Substitutions in a nanobody against a PemK-like protein

The starting design is a nanobody modelled against a PemK-like protein from Schleiferilactobacillus harbinensis. All structures and binding effects described here are computed, not measured.

Target sequence: METGDLCLFYVPYPEDSSGDGKTRPVAVLALSDGEHVLLYTVTTKYENKSATIKKQYAPIKQWQQAGLDHPSWIDVRGVLRVPRKLLEQRRVLWVGRLTAEDMTIWADYIRRRGKRA

Starting nanobody: QVQLVESGGGSVQAGGSLRLSCAASGSSISSYAMAWFRQAPGKGREGVAVISSSAYYADAVKGRFTISQDNAKNTLYLQMNSLKPEDTAMYYCAANVLFIPVDGRFIPLEVDYWGQGTQVTVSS

Here is the predicted structure of the unmutated complex.
Amino acid sequence: METGDLCLFYVPYPEDSSGDGKTRPVAVLALSDGEHVLLYTVTTKYENKSATIKKQYAPIKQWQQAGLDHPSWIDVRGVLRVPRKLLEQRRVLWVGRLTAEDMTIWADYIRRRGKRA
Amino acid sequence: QVQLVESGGGSVQAGGSLRLSCAASGSSISSYAMAWFRQAPGKGREGVAVISSSAYYADAVKGRFTISQDNAKNTLYLQMNSLKPEDTAMYYCAANVLFIPVDGRFIPLEVDYWGQGTQVTVSS
């Protein structure tokens, strides 16, 4: 998994030990330690968000080329830090890859609106 | 807290060499992804090289610049060879760097510690 890859990742609901959760697309940002990645939530749920919340949603302009079925956004505040090996061991499904233009948009949104790690 | 102090900048003719140093204090640089960035007049700050377990370079400097570190001296280096006028910039040391590599460049997302910068001027 490299920076800009999109995959499906099972995210358990918080505070629920029953194992319930949701599989959702995530955008991968590889950390320079070679051992961890950041996973940014990708969503189609945009229209009902406030104007303030929409400012943290980076558009994926070439979502079809990236392998997504619907117009999608990256939530730059919806981030998880996980071991790289976890992605490999969980048999995560590879969806596709962001274009260079969309990676630039994503970087701009992280810098302006992102959650500090 | 980490403090970073760059040195080794100056003026040089095209084709020349310079070696930049970044002395760190407060914490061991072996714990971080360390980097050099640069900013030319009227332009944004851009990534030059990153080192952690291995080194990574922007396309514009690949083959000419070498990033290295001496953990015993807690010092980061940038050896700059075959300098060109377009290398003229303020050069900054950075510690604990998060970035996105795009089209042979680095876009910094988060940098915990910056140095004050050292000026490199390359004349033709």

Numbering is sequential along each chain, rather than by an antibody scheme. CDR3 lies along a target helix: its Ile100 packs against target Trp106 and Ala107, plus nearby Thr3 and Leu29, while Pro101 also meets target Thr3. Binder Val102 rests on target Ala100 and Met103, binder Ile107 on target Thr104 and Ala107, and binder Leu109 on target Ala107 and Ile110. In CDR2, Ser52 hydrogen-bonds to the backbone of target Ser32, in a loop.

Each mutant is built on and compared with the reference, the best design so far. Substitutions are always in the binder.

With Leu98Phe in CDR3, computed binding goes down sharply. The leucine only grazes target Leu29 and Leu31, and the mutant has no reliable pose. A rigid ring may be harder to accommodate here.

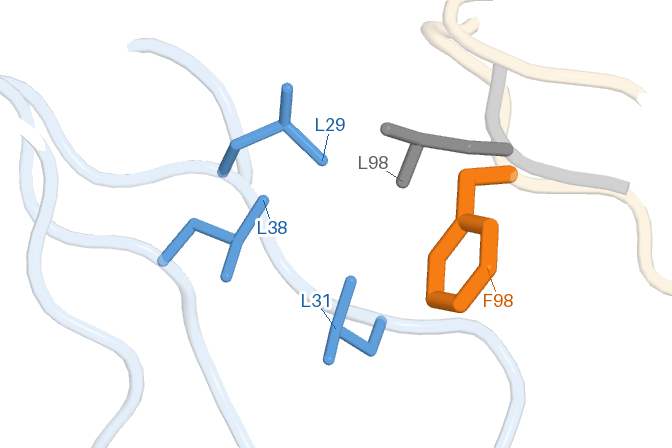
Leu98Phe laid onto the earlier pose, with the old side chain gray, the new one orange, and target Leu29, Leu31 and Leu38 blue. Each close-up shows one of several predicted models, with close polar atoms joined by dashes; some don't hold up in repeat predictions, and the text doesn't count them.

Ser54Gln in CDR2 is expected to be a much stronger binder. Neither side chain touches the target consistently, and both the Ser52 hydrogen bond and the packing of Ile100 on target Thr3 disappear, so the contacts do not explain the gain. This mutant becomes the reference.

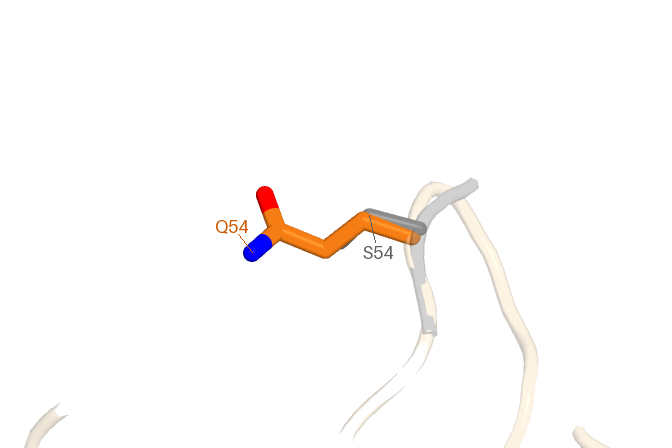
Ser54Gln, with the old binder laid onto the new pose and no target residue close enough to draw.

For Ser31Leu + Phe99Asp + Val102Thr, predicted binding is greatly reduced, and no dependable pose emerges. In the reference, CDR1 Ser31 brushes target Ser32 and Asp33, Phe99 brushes target Leu29, and Val102 packs on target Ala100. Making two hydrophobic CDR3 residues polar could be costly, but the three effects cannot be separated.

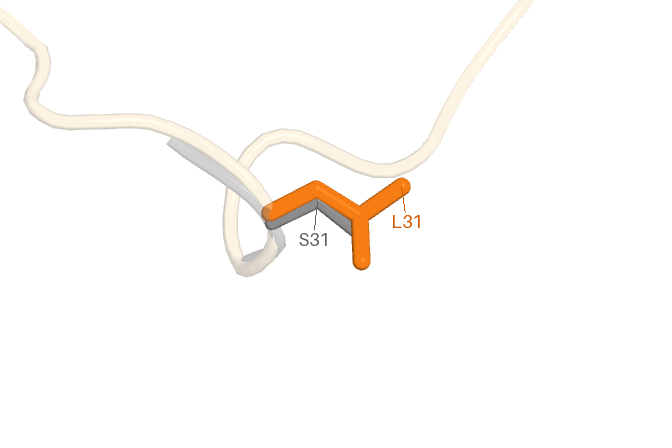
Ser31Leu laid onto the earlier pose, with no target residue close enough to draw.

Leu98Phe, now on the Gln54 background, is expected to be a far weaker binder. The leucine packs on target Leu29 in this reference, and phenylalanine again leaves the pose uncertain.

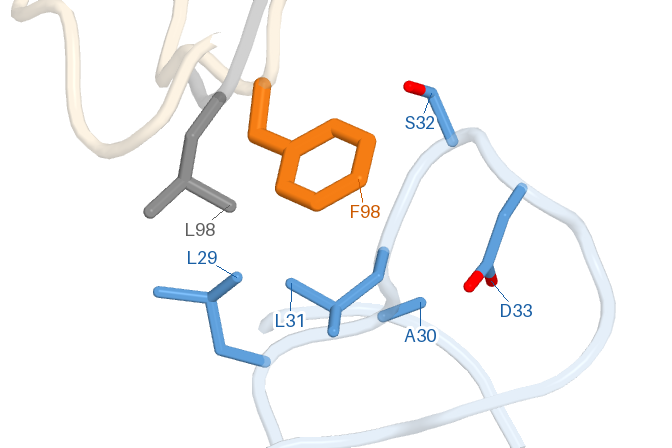
Leu98Phe beside the target stretch from Leu29 to Asp33.

Phe99Thr sends computed binding steeply down, with no convincing placement on the target. Since Phe99 makes only glancing contact with target Leu29, direct packing hardly explains this. The ring may instead help hold CDR3 in shape.

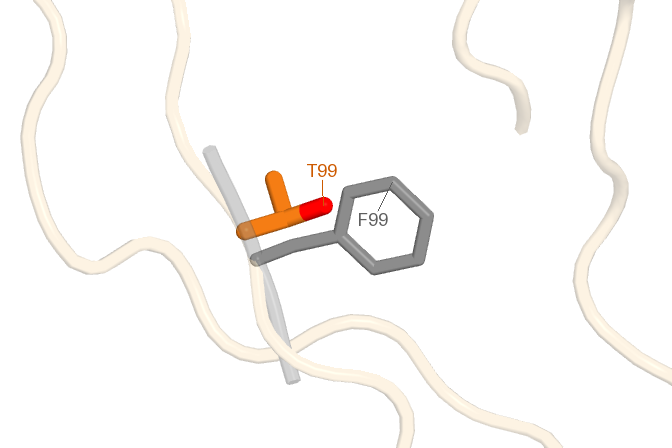
Phe99Thr, with no target residue close enough to draw.

With Ser53Gly + Ile100Met + Pro101Leu, predicted binding is improved. Met100 keeps the isoleucine's contacts with target Leu29, Met103, Trp106 and Ala107 and also reaches target Thr3, which Pro101 touched before. Neither Leu101 nor either residue at position 53 makes steady contact. Binder Ser52 now packs on and hydrogen-bonds to target Ser32, and binder Tyr56 bonds to that serine's backbone. Meanwhile, binder Leu98 loses its packing on target Leu29, as does binder Leu109 on target Arg111. Flexible methionine plausibly suits this hydrophobic patch, but no single substitution can take the credit. All three enter the reference.

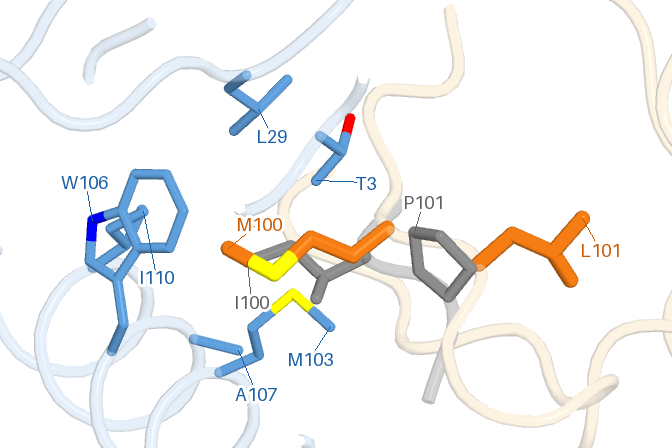
Ile100Met and Pro101Leu with target Thr3, Leu29, Met103, Trp106, Ala107 and Ile110.

Computed binding goes up with Ser52Asp. Aspartate keeps the hydrogen bond and packing with target Ser32, and adds packing on target Asp33 and a hydrogen bond to its backbone. A carboxylate is a good acceptor for backbone NH groups, which may explain its fit even beside an acidic residue. Asp52 is carried forward.

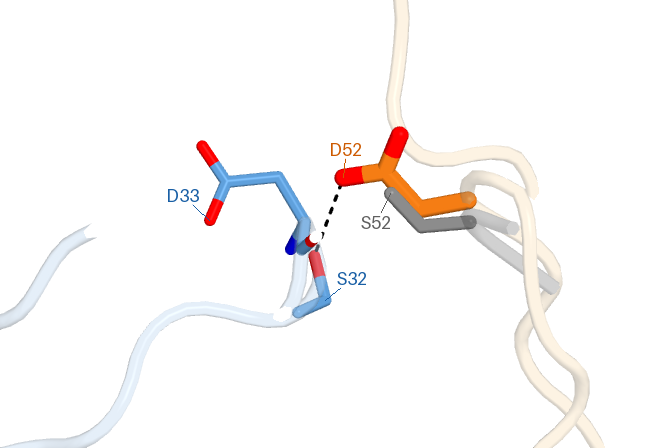
Ser52Asp beside target Ser32 and Asp33.

Pro108Lys is expected to be a weaker binder. The hydrogen bond from this position's backbone to target Arg111 survives, but binder Met100 no longer packs on target Met103. Proline's rigidity may help position the rest of CDR3, and a positive charge near arginine may also be unwelcome.

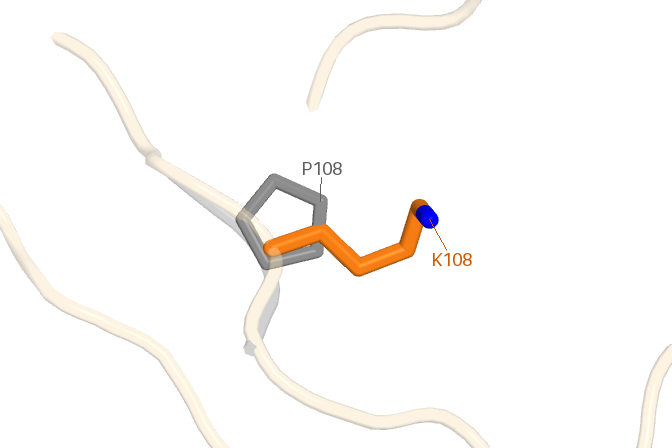
Pro108Lys, with no target residue close enough to draw.

Predicted binding is reduced by Tyr56Asn in CDR2. Tyrosine packs on target Ser32 and hydrogen-bonds to its backbone, whereas asparagine scarcely touches it. Although asparagine can form hydrogen bonds, it seems too short to do so here.

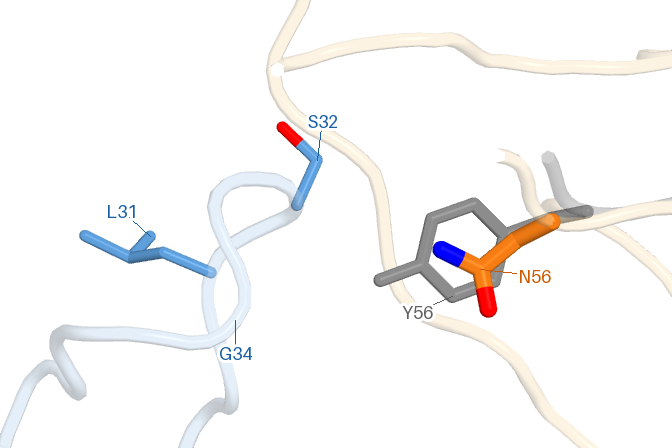
Tyr56Asn near target Leu31, Ser32 and Gly34.

Leu98Met leaves predicted binding essentially unchanged. Light contact with target Leu29 and Leu31 gives way to light contact with target Leu31 and Leu38. A flexible hydrophobic chain appears to be tolerated where a ring was not. The reference keeps leucine.

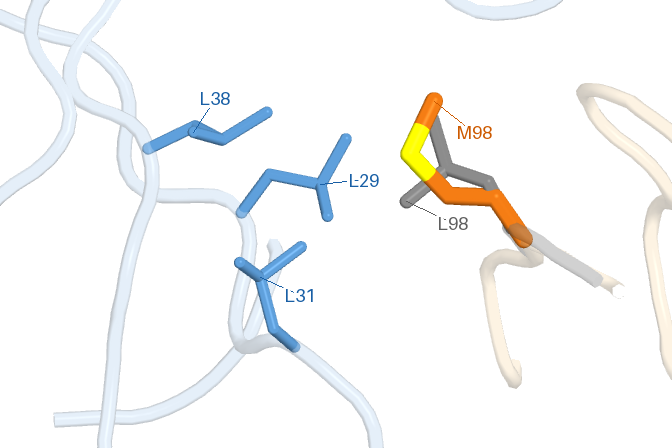
Leu98Met near target Leu29, Leu31 and Leu38.

With Met100Phe, computed binding drops a long way. Methionine packs among target Thr3, Met103, Trp106 and Ala107, while the mutant has no trustworthy pose. Both isoleucine and methionine fit this site, so shape probably matters as well as hydrophobicity.

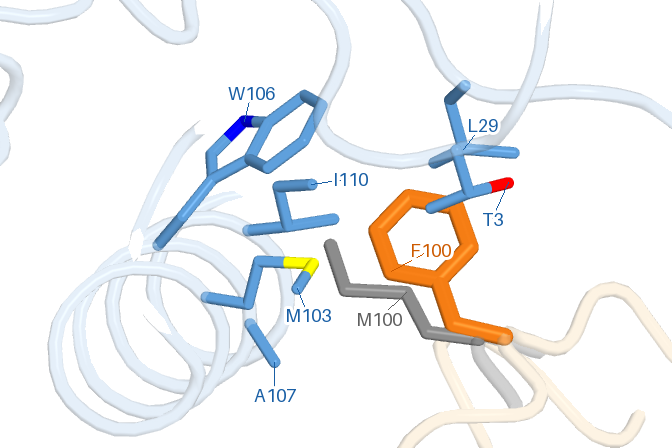
Met100Phe laid onto the earlier pose, among target Thr3, Leu29, Met103, Trp106, Ala107 and Ile110.

Leu109Pro is predicted to bind much more weakly. Leucine rests on target Ala107 and Ile110, and the mutant cannot be placed with confidence. Proline likely lacks the reach to cover this patch and may distort the loop.

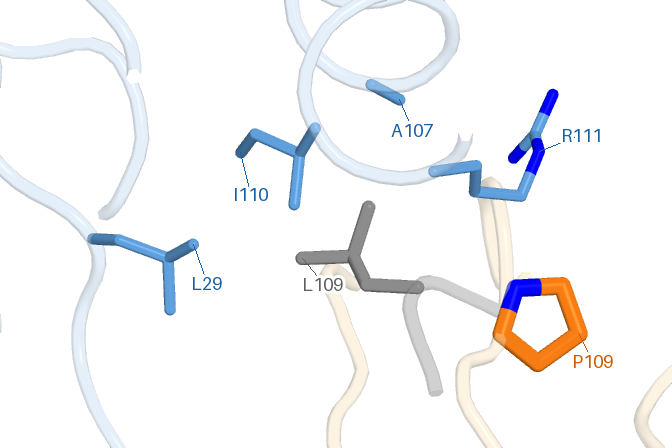
Leu109Pro laid onto the earlier pose, near target Leu29, Ala107, Ile110 and Arg111.

For Asp52His + Phe99His + Asp103Ser, computed binding goes down. His52 keeps the bond to target Ser32 and the packing on target Ser32 and Asp33, but loses the bond to the Asp33 backbone. Phe99 packs on target Ser32 in this reference, whereas His99 only skims it and target Leu29. Binder position 103 grazes target Ala100 either way, and binder Tyr56 loses its hydrogen bond. There are gains too: binder Leu98 packs on target Leu38, binder Met100 packs on target Leu29, and binder Glu110 forms a salt bridge with target Arg113. These seem not to offset the looser hold on the target loop, though no substitution can be singled out.

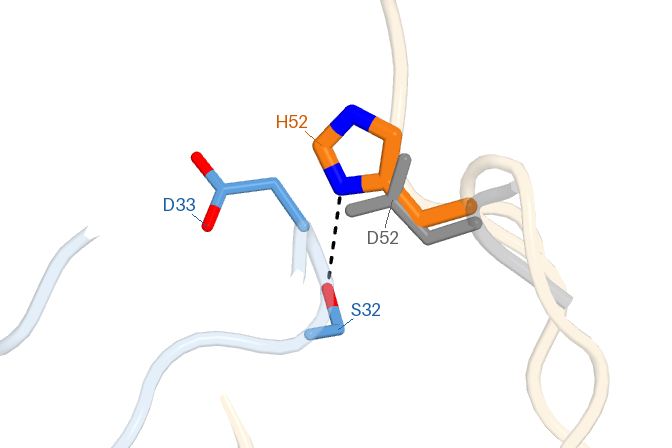
Asp52His beside target Ser32 and Asp33.

Leu109Lys greatly reduces predicted binding. The leucine's packing on target Ala107 and Ile110 gives way to an unsettled pose. Lysine has the length that proline lacks but brings a charge, so both results suggest a need for nonpolar bulk.

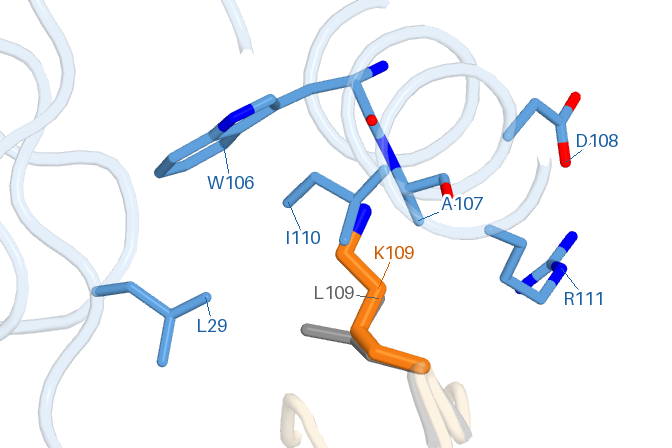
Leu109Lys laid onto the earlier pose, near target residues including Ala107, Ile110 and Arg111.

Asp52Ser + Leu98Phe + Leu101Glu is expected to be a far weaker binder. Ser52 loses the aspartate's hydrogen bonds and only brushes target Ser32, while binder Tyr56 and Phe99 lose their hold on that residue. Glu101 grazes target Met103, where leucine had no steady contact. Phe98 packs on target Leu29, Leu31 and Leu38, more than leucine did, so the ring can fit, but perhaps only at the expense of neighbouring contacts. The individual effects remain unresolved.

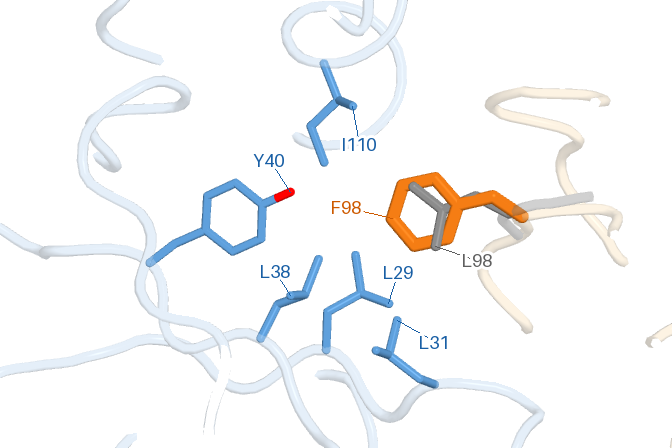
Leu98Phe among target Leu29, Leu31, Leu38, Tyr40 and Ile110.

The best design overall is Ser52Asp + Ser53Gly + Ser54Gln + Ile100Met + Pro101Leu. It has a confidently modelled interface, and its predicted binding is greatly improved over the start.

Final nanobody: QVQLVESGGGSVQAGGSLRLSCAASGSSISSYAMAWFRQAPGKGREGVAVIDGQAYYADAVKGRFTISQDNAKNTLYLQMNSLKPEDTAMYYCAANVLFMLVDGRFIPLEVDYWGQGTQVTVSS

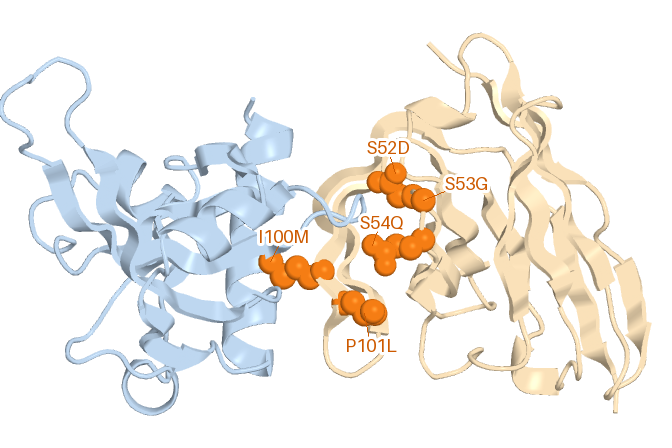
The final complex, with the target pale blue, the binder pale orange, and side chains that differ from the start as orange spheres.

The predictions favor a binder that holds two neighbouring surfaces. The target's Ser32–Asp33 loop suits hydrogen-bonding partners with the right reach, namely binder Asp52 and Tyr56, with Phe99 packing alongside. The target helix suits aliphatic side chains: binder Met100 against target Met103, Trp106 and Ala107, binder Val102 against target Ala100 and Met103, and binder Leu109 against target Ala107 and Ile110. Proline is preferred at binder position 108, whose backbone bonds to target Arg111. Gln54 is favored for reasons the contacts do not reveal, and leucine or methionine serves at position 98.

In the binder, the predictions argue against phenylalanine at 98 or 100, threonine at 99, asparagine at 56, lysine at 108, and proline or lysine at 109. They also suggest that extra contacts elsewhere are a poor trade for the hydrogen bonds to the target loop.